# Shaping a minibinder against a dihydrodipicolinate synthase family protein

A phenylalanine on a helix is the landmark of this binding site, beside largely nonpolar strands and loops bearing an arginine and an aspartate. The target is a dihydrodipicolinate synthase family protein from Gammaproteobacteria, and its partner is a 65-residue minibinder.

Target: MATNLRGVMAALLTPFDQQQALDKASLRRLVQFNIQQGIDGLYVGGSTGEAFVQSLSEREQVLEIVAAEAKGQIKLIAPVGCVSTAESQQLAASAKRYGFDAVSA

Starting binder: GDVEVEVRDDRLHIRLPDGRTYSLPLLPDGFYWEVSVIDDDVPPQTRTLYDARGRRITVRIVPFN

Predicted structure:
């Protein structure tokens, strides 16, 4: 079955604190805010600047937190571009394991 | 049936060809909403709108492959 993501999707901002660490509380609040607006899905970890400064482990942490907070209430898409082929495969596998609906390059 | 997009009353309004509508608040920090409309029945395109303060908002229409 092909993945069908018809609808309106928004890029989820990944918030960082003053020490450039992931702001987990703000991330969770942003997930809930987007759900409340009634959009159909989120691109998590995309071109909002995070791909070039985060380790693979940090990107996987974002995916895990977002999936846990969303609890299936909104569709989740993981952009896996901007990393090596091996890292893209690992990130895609993590996204699937956390229950993401799709990955995109 | 086309996708309609409009900035009105400090909100981004979207209407899909199937009649669904969205009303999204515009945030003070500029480009909060980077949205894509996924619809195979509408040709791919990019729409640029501006809010009352001149901030640019981009809406992309893309296929759902």
């Amino acid at each position: 079955m092909a993945t069908n993501l018809r609808g309106v999707m928004a890029a989820l901002l990944t918030p960082f604190d003053q020490q450039q660490a992931l702001d987990k509380a703000s991330l969770r609040r942003l997930v809930q805010f987007n759900i409340q607006q009634g959009i159909d899905g989120l691109y998590v970890g995309g071109s909002t600047g995070e791909a070039f400064v985060q380790s693979l482990s940090e990107r996987e942490q974002v995916l895990e937190i977002v999936a846990a907070e969303a609890k299936g209430q909104i569709k989740l898409i993981a952009p896996v571009g901007c990393v090596s082929t091996a890292e893209s495969q690992q990130l895609a596998a993590s996204a699937k394991r956390y229950g993401f609906d799709a990955v995109s390059a | 049936g086309d996708v309609e997009v409009e900035v009105r009353d400090d909100r981004l309004h979207i209407r899909l060809p199937d009649g669904r509508t969205y009303s999204l608040p515009l945030l003070p920090d500029g480009f909060y909403w980077e949205v894509s409309v996924i619809d195979d029945d509408v040709p791919p395109q990019t729409r640029t709108l501006y809010d009352a303060r001149g901030r640019r908002i981009t809406v992309r229409i893309v296929p759902f492959n």

Every structure and binding verdict here comes from computation, not experiment. Each trial changes binder residues in the template, the best design so far, and is compared with it.

## Trial 1

Binder Tyr22, in strand 3, rests on target Val8, Gly38 and Asp40 and hydrogen-bonds to Asp40. Does binding rise after changing tyrosine 22 to aspartate?

Result: No, predicted binding falls sharply. No reliable complex emerges, probably because the ring is lost and a negative charge faces target Asp40.

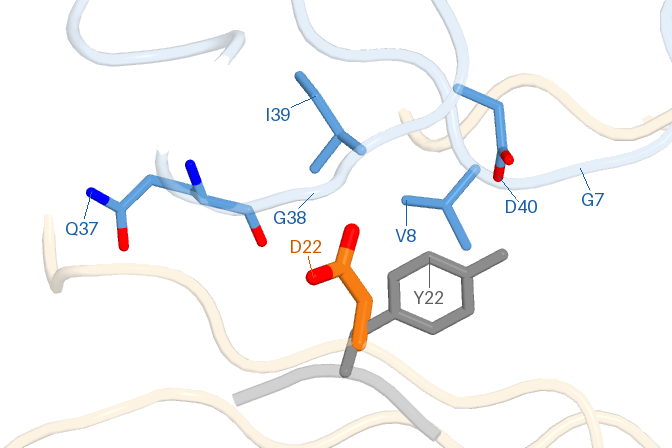
Tyrosine 22 (gray) to aspartate (orange), overlaid on the template pose, with target Val8, Gly38 and Asp40 in blue. Throughout, dashed lines are the polar contacts of just the one model drawn; some don't hold up in repeat predictions, and the text doesn't count them.

## Trial 2

Binder Arg11 grazes target Gln37. In strand 4, Val35 meets target Ala10, Ser36 pairs backbones with target Met9, and Val37 brushes target Gly7 and Val8. Would changing arginine 11 to phenylalanine, valine 35 to glutamate, serine 36 to valine and valine 37 to leucine make a poorer binder?

Result: Yes, a far poorer one is predicted. Its placement is uncertain; Glu35 may bring charge onto a nonpolar surface.

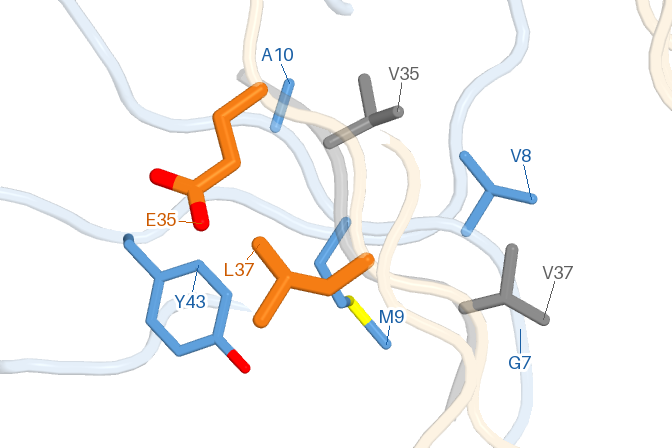
Valine 35 to glutamate and valine 37 to leucine, overlaid near target Val8 and Ala10.

## Trial 3

Binder Ile38, in strand 4, contacts target Leu5, Arg6 and Met9 and pairs backbones with Gly7. How does isoleucine 38 to valine rate?

Result: Most likely neutral for predicted binding. The contacts persist, suggesting that a smaller branched side chain suffices.

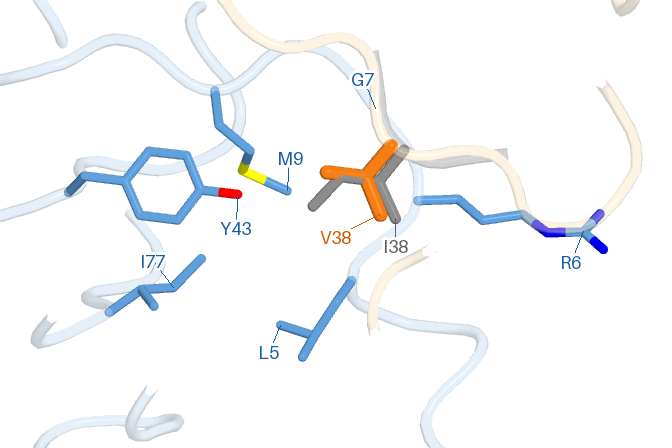
Isoleucine 38 to valine, with target Leu5, Arg6 and Met9.

## Trial 4

Binder Arg11 grazes target Gln37, Ile14 in strand 2 meets target Val8, and loop residues Asp41 and Phe64 respectively salt-bridge target Arg6 and brush target Thr3 and Leu5. Do arginine 11 to lysine, isoleucine 14 to alanine, aspartate 41 to glutamate and phenylalanine 64 to methionine improve affinity?

Result: No, predicted affinity drops. Met64 reaches target Arg6, but the other changed residues disengage and binder Trp33 leaves target Gln37. The losses probably outweigh the gain.

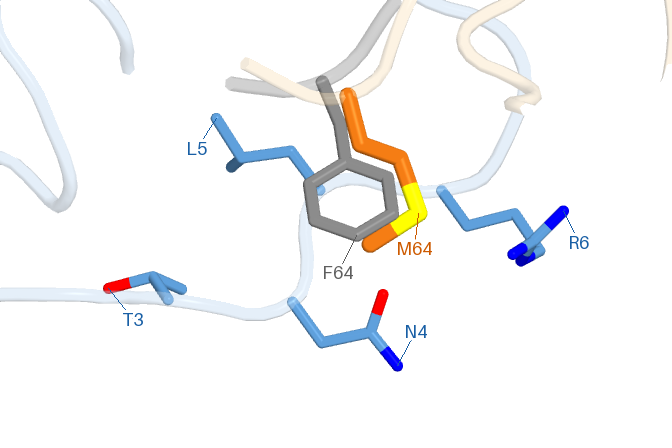
Phenylalanine 64 to methionine, with target Thr3, Leu5 and Arg6.

## Trial 5

Binder Arg20 and Tyr22 bond to target Asp40, Leu24 rests on target Ile39, and Asp39 skims target Arg6. Does binding rise after arginine 20 to glutamine, tyrosine 22 to leucine, leucine 24 to histidine and aspartate 39 to glutamate?

Result: No, modelled binding falls steeply. No dependable pose remains, perhaps because strand 3 loses both polar bonds and nonpolar fit.

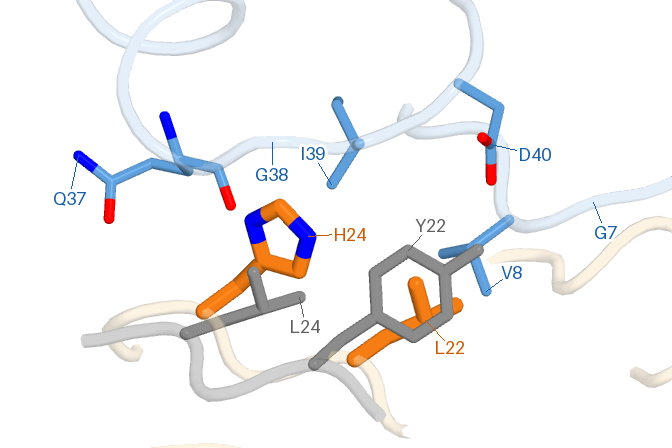
Tyrosine 22 to leucine and leucine 24 to histidine, overlaid near target Ile39 and Asp40.

## Trial 6

Binder Phe64, near the chain's end, only brushes target Thr3 and Leu5. Suppose phenylalanine 64 to glycine were present: would the binder be poorer?

Result: No, it is predicted to be better and becomes the template. Gly64 makes no lasting contact, so its contacts do not explain the gain.

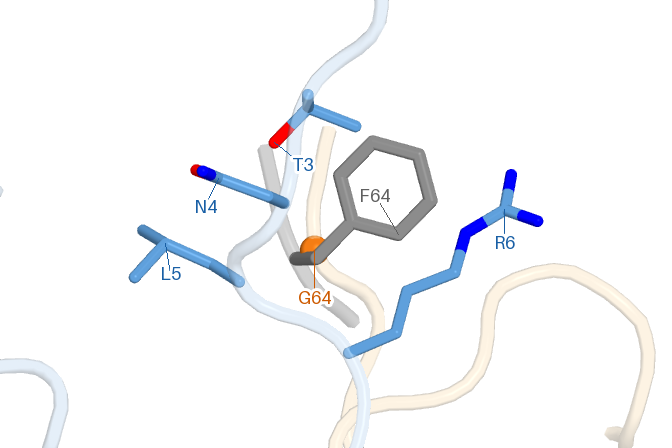
Phenylalanine 64 to glycine, with target Thr3 and Leu5.

## Trial 7

Binder Ile14, Ser23, Leu24 and Ser36 meet target Val8, Gln37 (faintly), Ile39 and Met9, respectively. How do isoleucine 14 to valine, serine 23 to aspartate, leucine 24 to methionine and serine 36 to lysine rate?

Result: Very harmful, by prediction. Met24 adds target Val8 and Lys36 adds target Tyr43, but Val14 hardly reaches target Val8. Binder Arg20 loses its salt bridge and approaches target Arg6, where repulsion may contribute.

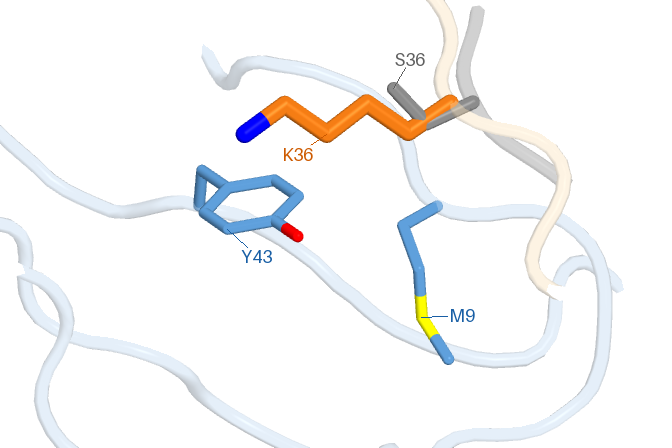
Serine 36 to lysine, with target Met9 and Tyr43.

## Trial 8

Binder Pro25, in strand 3, leans on target Gln37. Does proline 25 to lysine improve affinity?

Result: No, computed affinity drops. A backbone hydrogen bond to target Gln37 replaces the packing; proline's rigidity may have steadied this stretch.

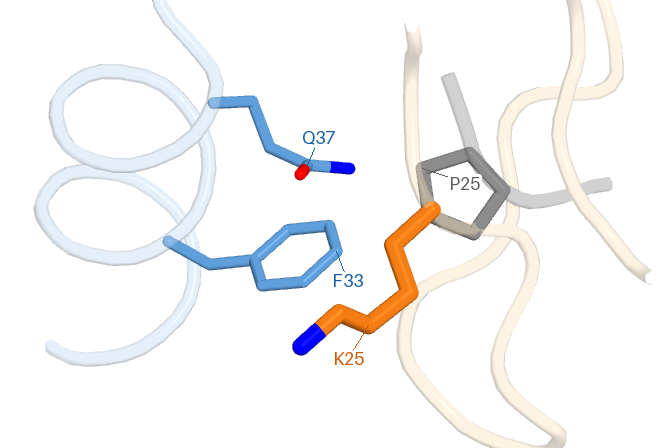
Proline 25 to lysine, with target Phe33 and Gln37.

## Trial 9

Binder Arg11, in strand 2, just reaches target Gln37. Does binding rise after arginine 11 to glutamine?

Result: No, predicted binding stays about flat. Gln11 holds no steady contact, suggesting a peripheral position.

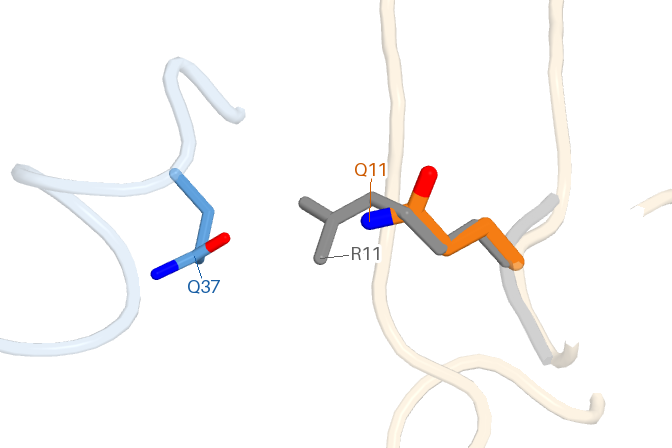
Arginine 11 to glutamine, with target Gln37.

## Trial 10

Binder Arg11 grazes target Gln37, Tyr22 bonds to target Asp40, and Leu24 meets target Ile39. Binder Tyr32, in a loop, covers target Ala10, Gln37 and Ile39 and hydrogen-bonds to Asn34. Would arginine 11 to glutamate, tyrosine 22 to histidine, leucine 24 to asparagine and tyrosine 32 to threonine make a poorer binder?

Result: Yes, much poorer in the model. It finds no convincing position, plausibly because the nonpolar cover around target Ile39 is stripped away.

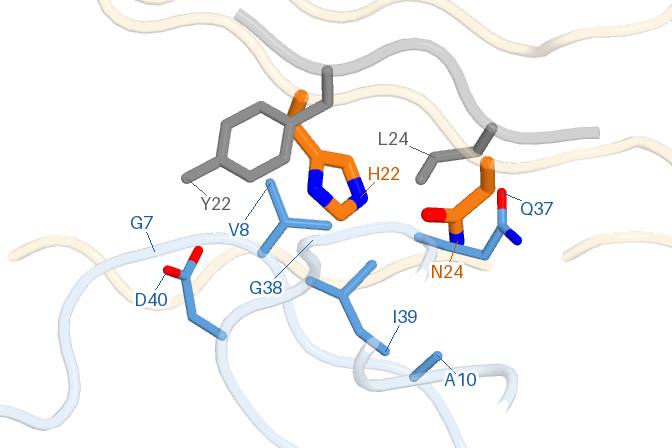
Tyrosine 22 to histidine and leucine 24 to asparagine, overlaid near target Ile39 and Asp40.

## Trial 11

Binder Leu24, in strand 3, sits against target Ile39. How does leucine 24 to glycine rate?

Result: Severely harmful to predicted binding. No reliable complex forms; glycine removes the side chain and may also loosen the strand.

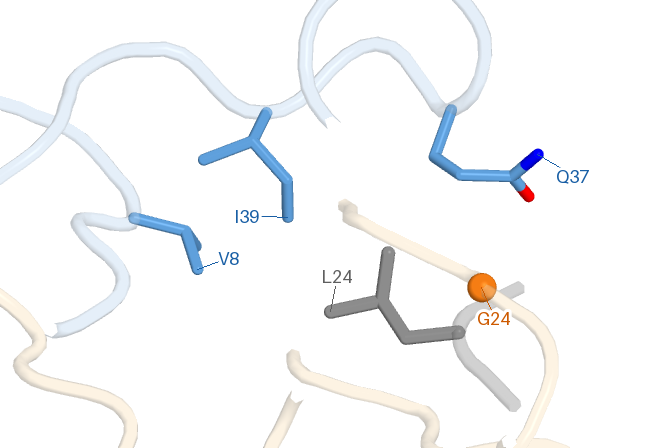
Leucine 24 to glycine, with target Val8, Gln37 and Ile39.

## Trial 12

Does leucine 24 to valine, at that same contact with target Ile39, improve affinity?

Result: No, expected affinity drops, though less than with glycine. Despite a new salt bridge from binder Asp18 to target Arg6, Val24 only skims target Gln37 and Ile39, suggesting that reach matters.

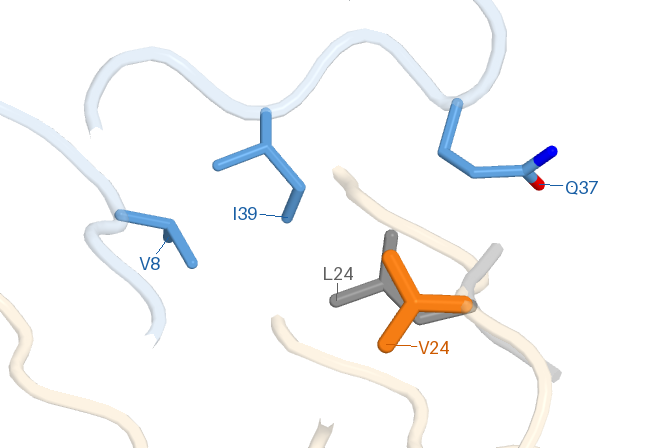
Leucine 24 to valine, with target Gln37 and Ile39.

## Trial 13

Binder Leu27, in a loop, lies against target Phe33. Does binding rise after leucine 27 to phenylalanine?

Result: No, modelled binding stays roughly level. Phe27 loses the contact, while binder Tyr32 gains packing with target Asn34, possibly compensating.

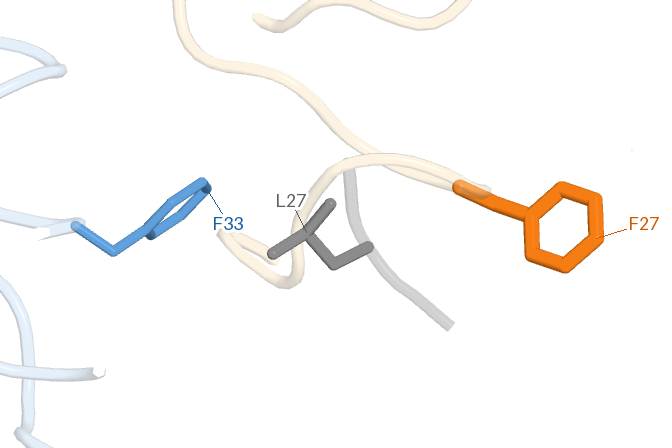
Leucine 27 to phenylalanine, with target Phe33.

## Trial 14

Binder Arg20 salt-bridges target Asp40, Ser23 grazes target Gln37, loop residue Phe31 contacts target Leu13 and Leu30, and Ser36 pairs with target Met9. Would arginine 20 to glutamine, serine 23 to alanine, phenylalanine 31 to histidine and serine 36 to threonine make a poorer binder?

Result: No, a better one is predicted, and all four changes join the template. His31 meets target Phe33, and Thr36 keeps its pairing while adding target Tyr43. Gln20 only brushes target Asp40, and Ala23 disengages. Threonine's preference for strands may help, but no change is isolated.

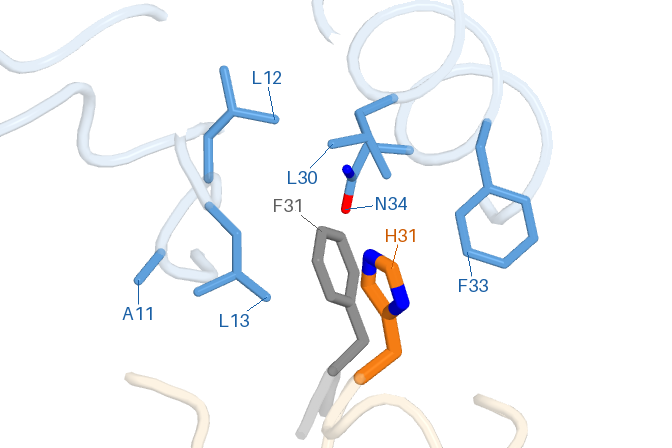
Phenylalanine 31 to histidine, with target Leu13, Leu30 and Phe33.

## Trial 15

Binder Ile14 meets target Val8, Tyr22 and Tyr32 hydrogen-bond to target Asp40 and Asn34 respectively, and terminal Asn65 has no steady partner. How do isoleucine 14 to arginine, tyrosine 22 to phenylalanine, tyrosine 32 to phenylalanine and asparagine 65 to glutamate rate?

Result: Very harmful, as computed. The pose is unresolved; the missing hydroxyls or a charge beside target Val8 could be responsible.

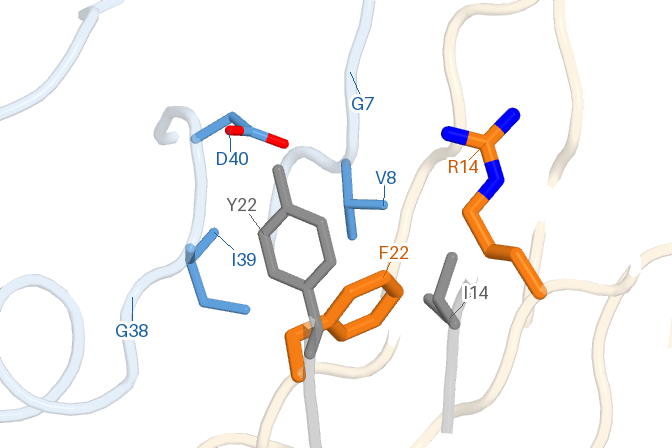
Tyrosine 22 to phenylalanine and isoleucine 14 to arginine, with target Val8 and Asp40.

## Trial 16

Binder Tyr32 lies against the target helix, Val35 meets target Val8, and Thr36 engages target Met9 and Tyr43; binder Asp40 has no steady partner. Do tyrosine 32 to isoleucine, valine 35 to serine, threonine 36 to methionine and aspartate 40 to glutamate improve affinity?

Result: No, predicted affinity drops greatly. Ile32 and Ser35 disengage, Met36 loses the backbone pairing, and binder His31 leaves target Phe33. A salt bridge from Glu40 to target Arg6 apparently cannot compensate.

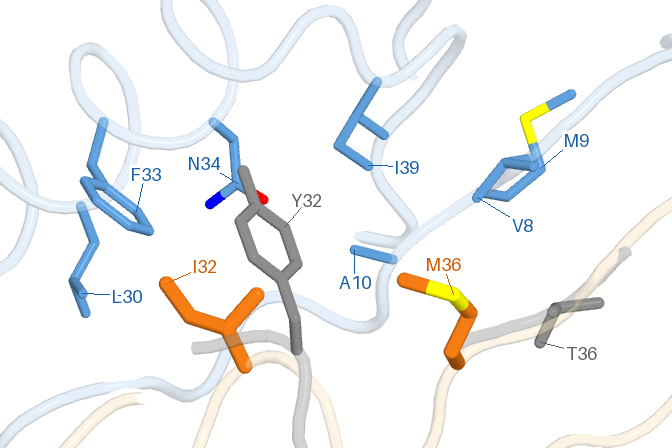
Tyrosine 32 to isoleucine and threonine 36 to methionine, overlaid in the new pose near target Met9 and Phe33.

## Trial 17

Binder Ile14 and Val35 press on target Val8, and Leu16 skims target Gly7 and Val8; binder Asp40 is unengaged. Does binding rise after isoleucine 14 to alanine, leucine 16 to phenylalanine, valine 35 to leucine and aspartate 40 to asparagine?

Result: No, computed binding falls sharply. No trustworthy pose appears, perhaps because the resized side chains no longer fit around target Val8.

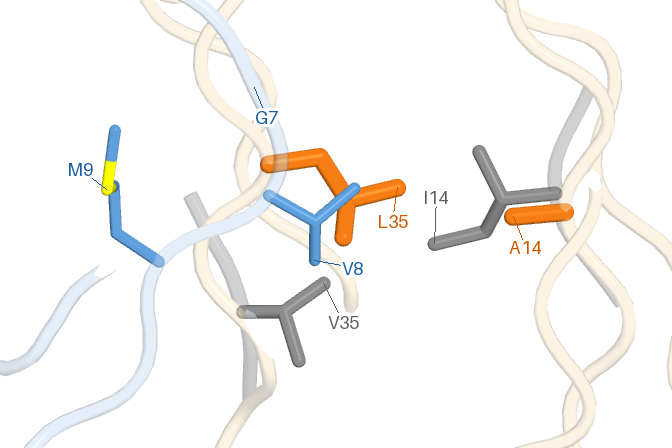
Valine 35 to leucine and isoleucine 14 to alanine, overlaid near target Val8.

## Trial 18

Binder Leu24 still rests on target Ile39. Suppose leucine 24 to lysine were present: would the binder be poorer?

Result: Yes, far poorer by prediction. It cannot be placed reliably, probably because a charge suits this nonpolar patch badly.

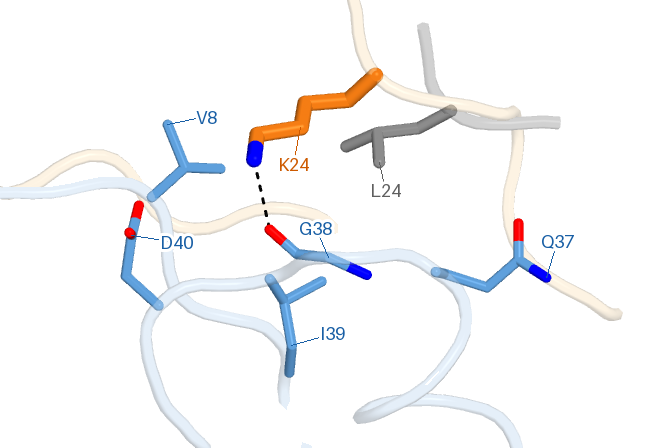
Leucine 24 to lysine, with target Val8 and Ile39.

## What this target wants

The best design comes from trial 14 and retains Gly64 from trial 6. Its interface is confidently modelled, and it is predicted to bind far better than the start.

Final binder: GDVEVEVRDDRLHIRLPDGQTYALPLLPDGHYWEVTVIDDDVPPQTRTLYDARGRRITVRIVPGN

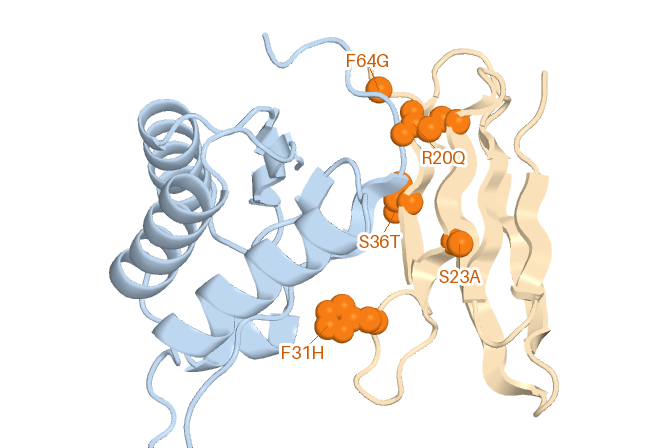
The final complex, target pale blue and binder pale orange, with changed side chains as orange spheres.

The predictions most clearly favor binder Tyr22, offering a ring to target Val8 and a hydrogen bond to target Asp40, and binder Leu24, nonpolar and long enough to reach target Ile39. They also prefer proline to lysine at binder position 25, and glycine to phenylalanine at 64.

Grouped changes give weaker support to binder Tyr32 against the target helix, branched nonpolar Ile14 and Val35 around target Val8, and Thr36 paired with target Met9. Binder position 38 accepts isoleucine or valine.

The predictions disfavor shortening or charging binder positions 22 and 24, and giving up packing or strand pairing in exchange for an outlying salt bridge.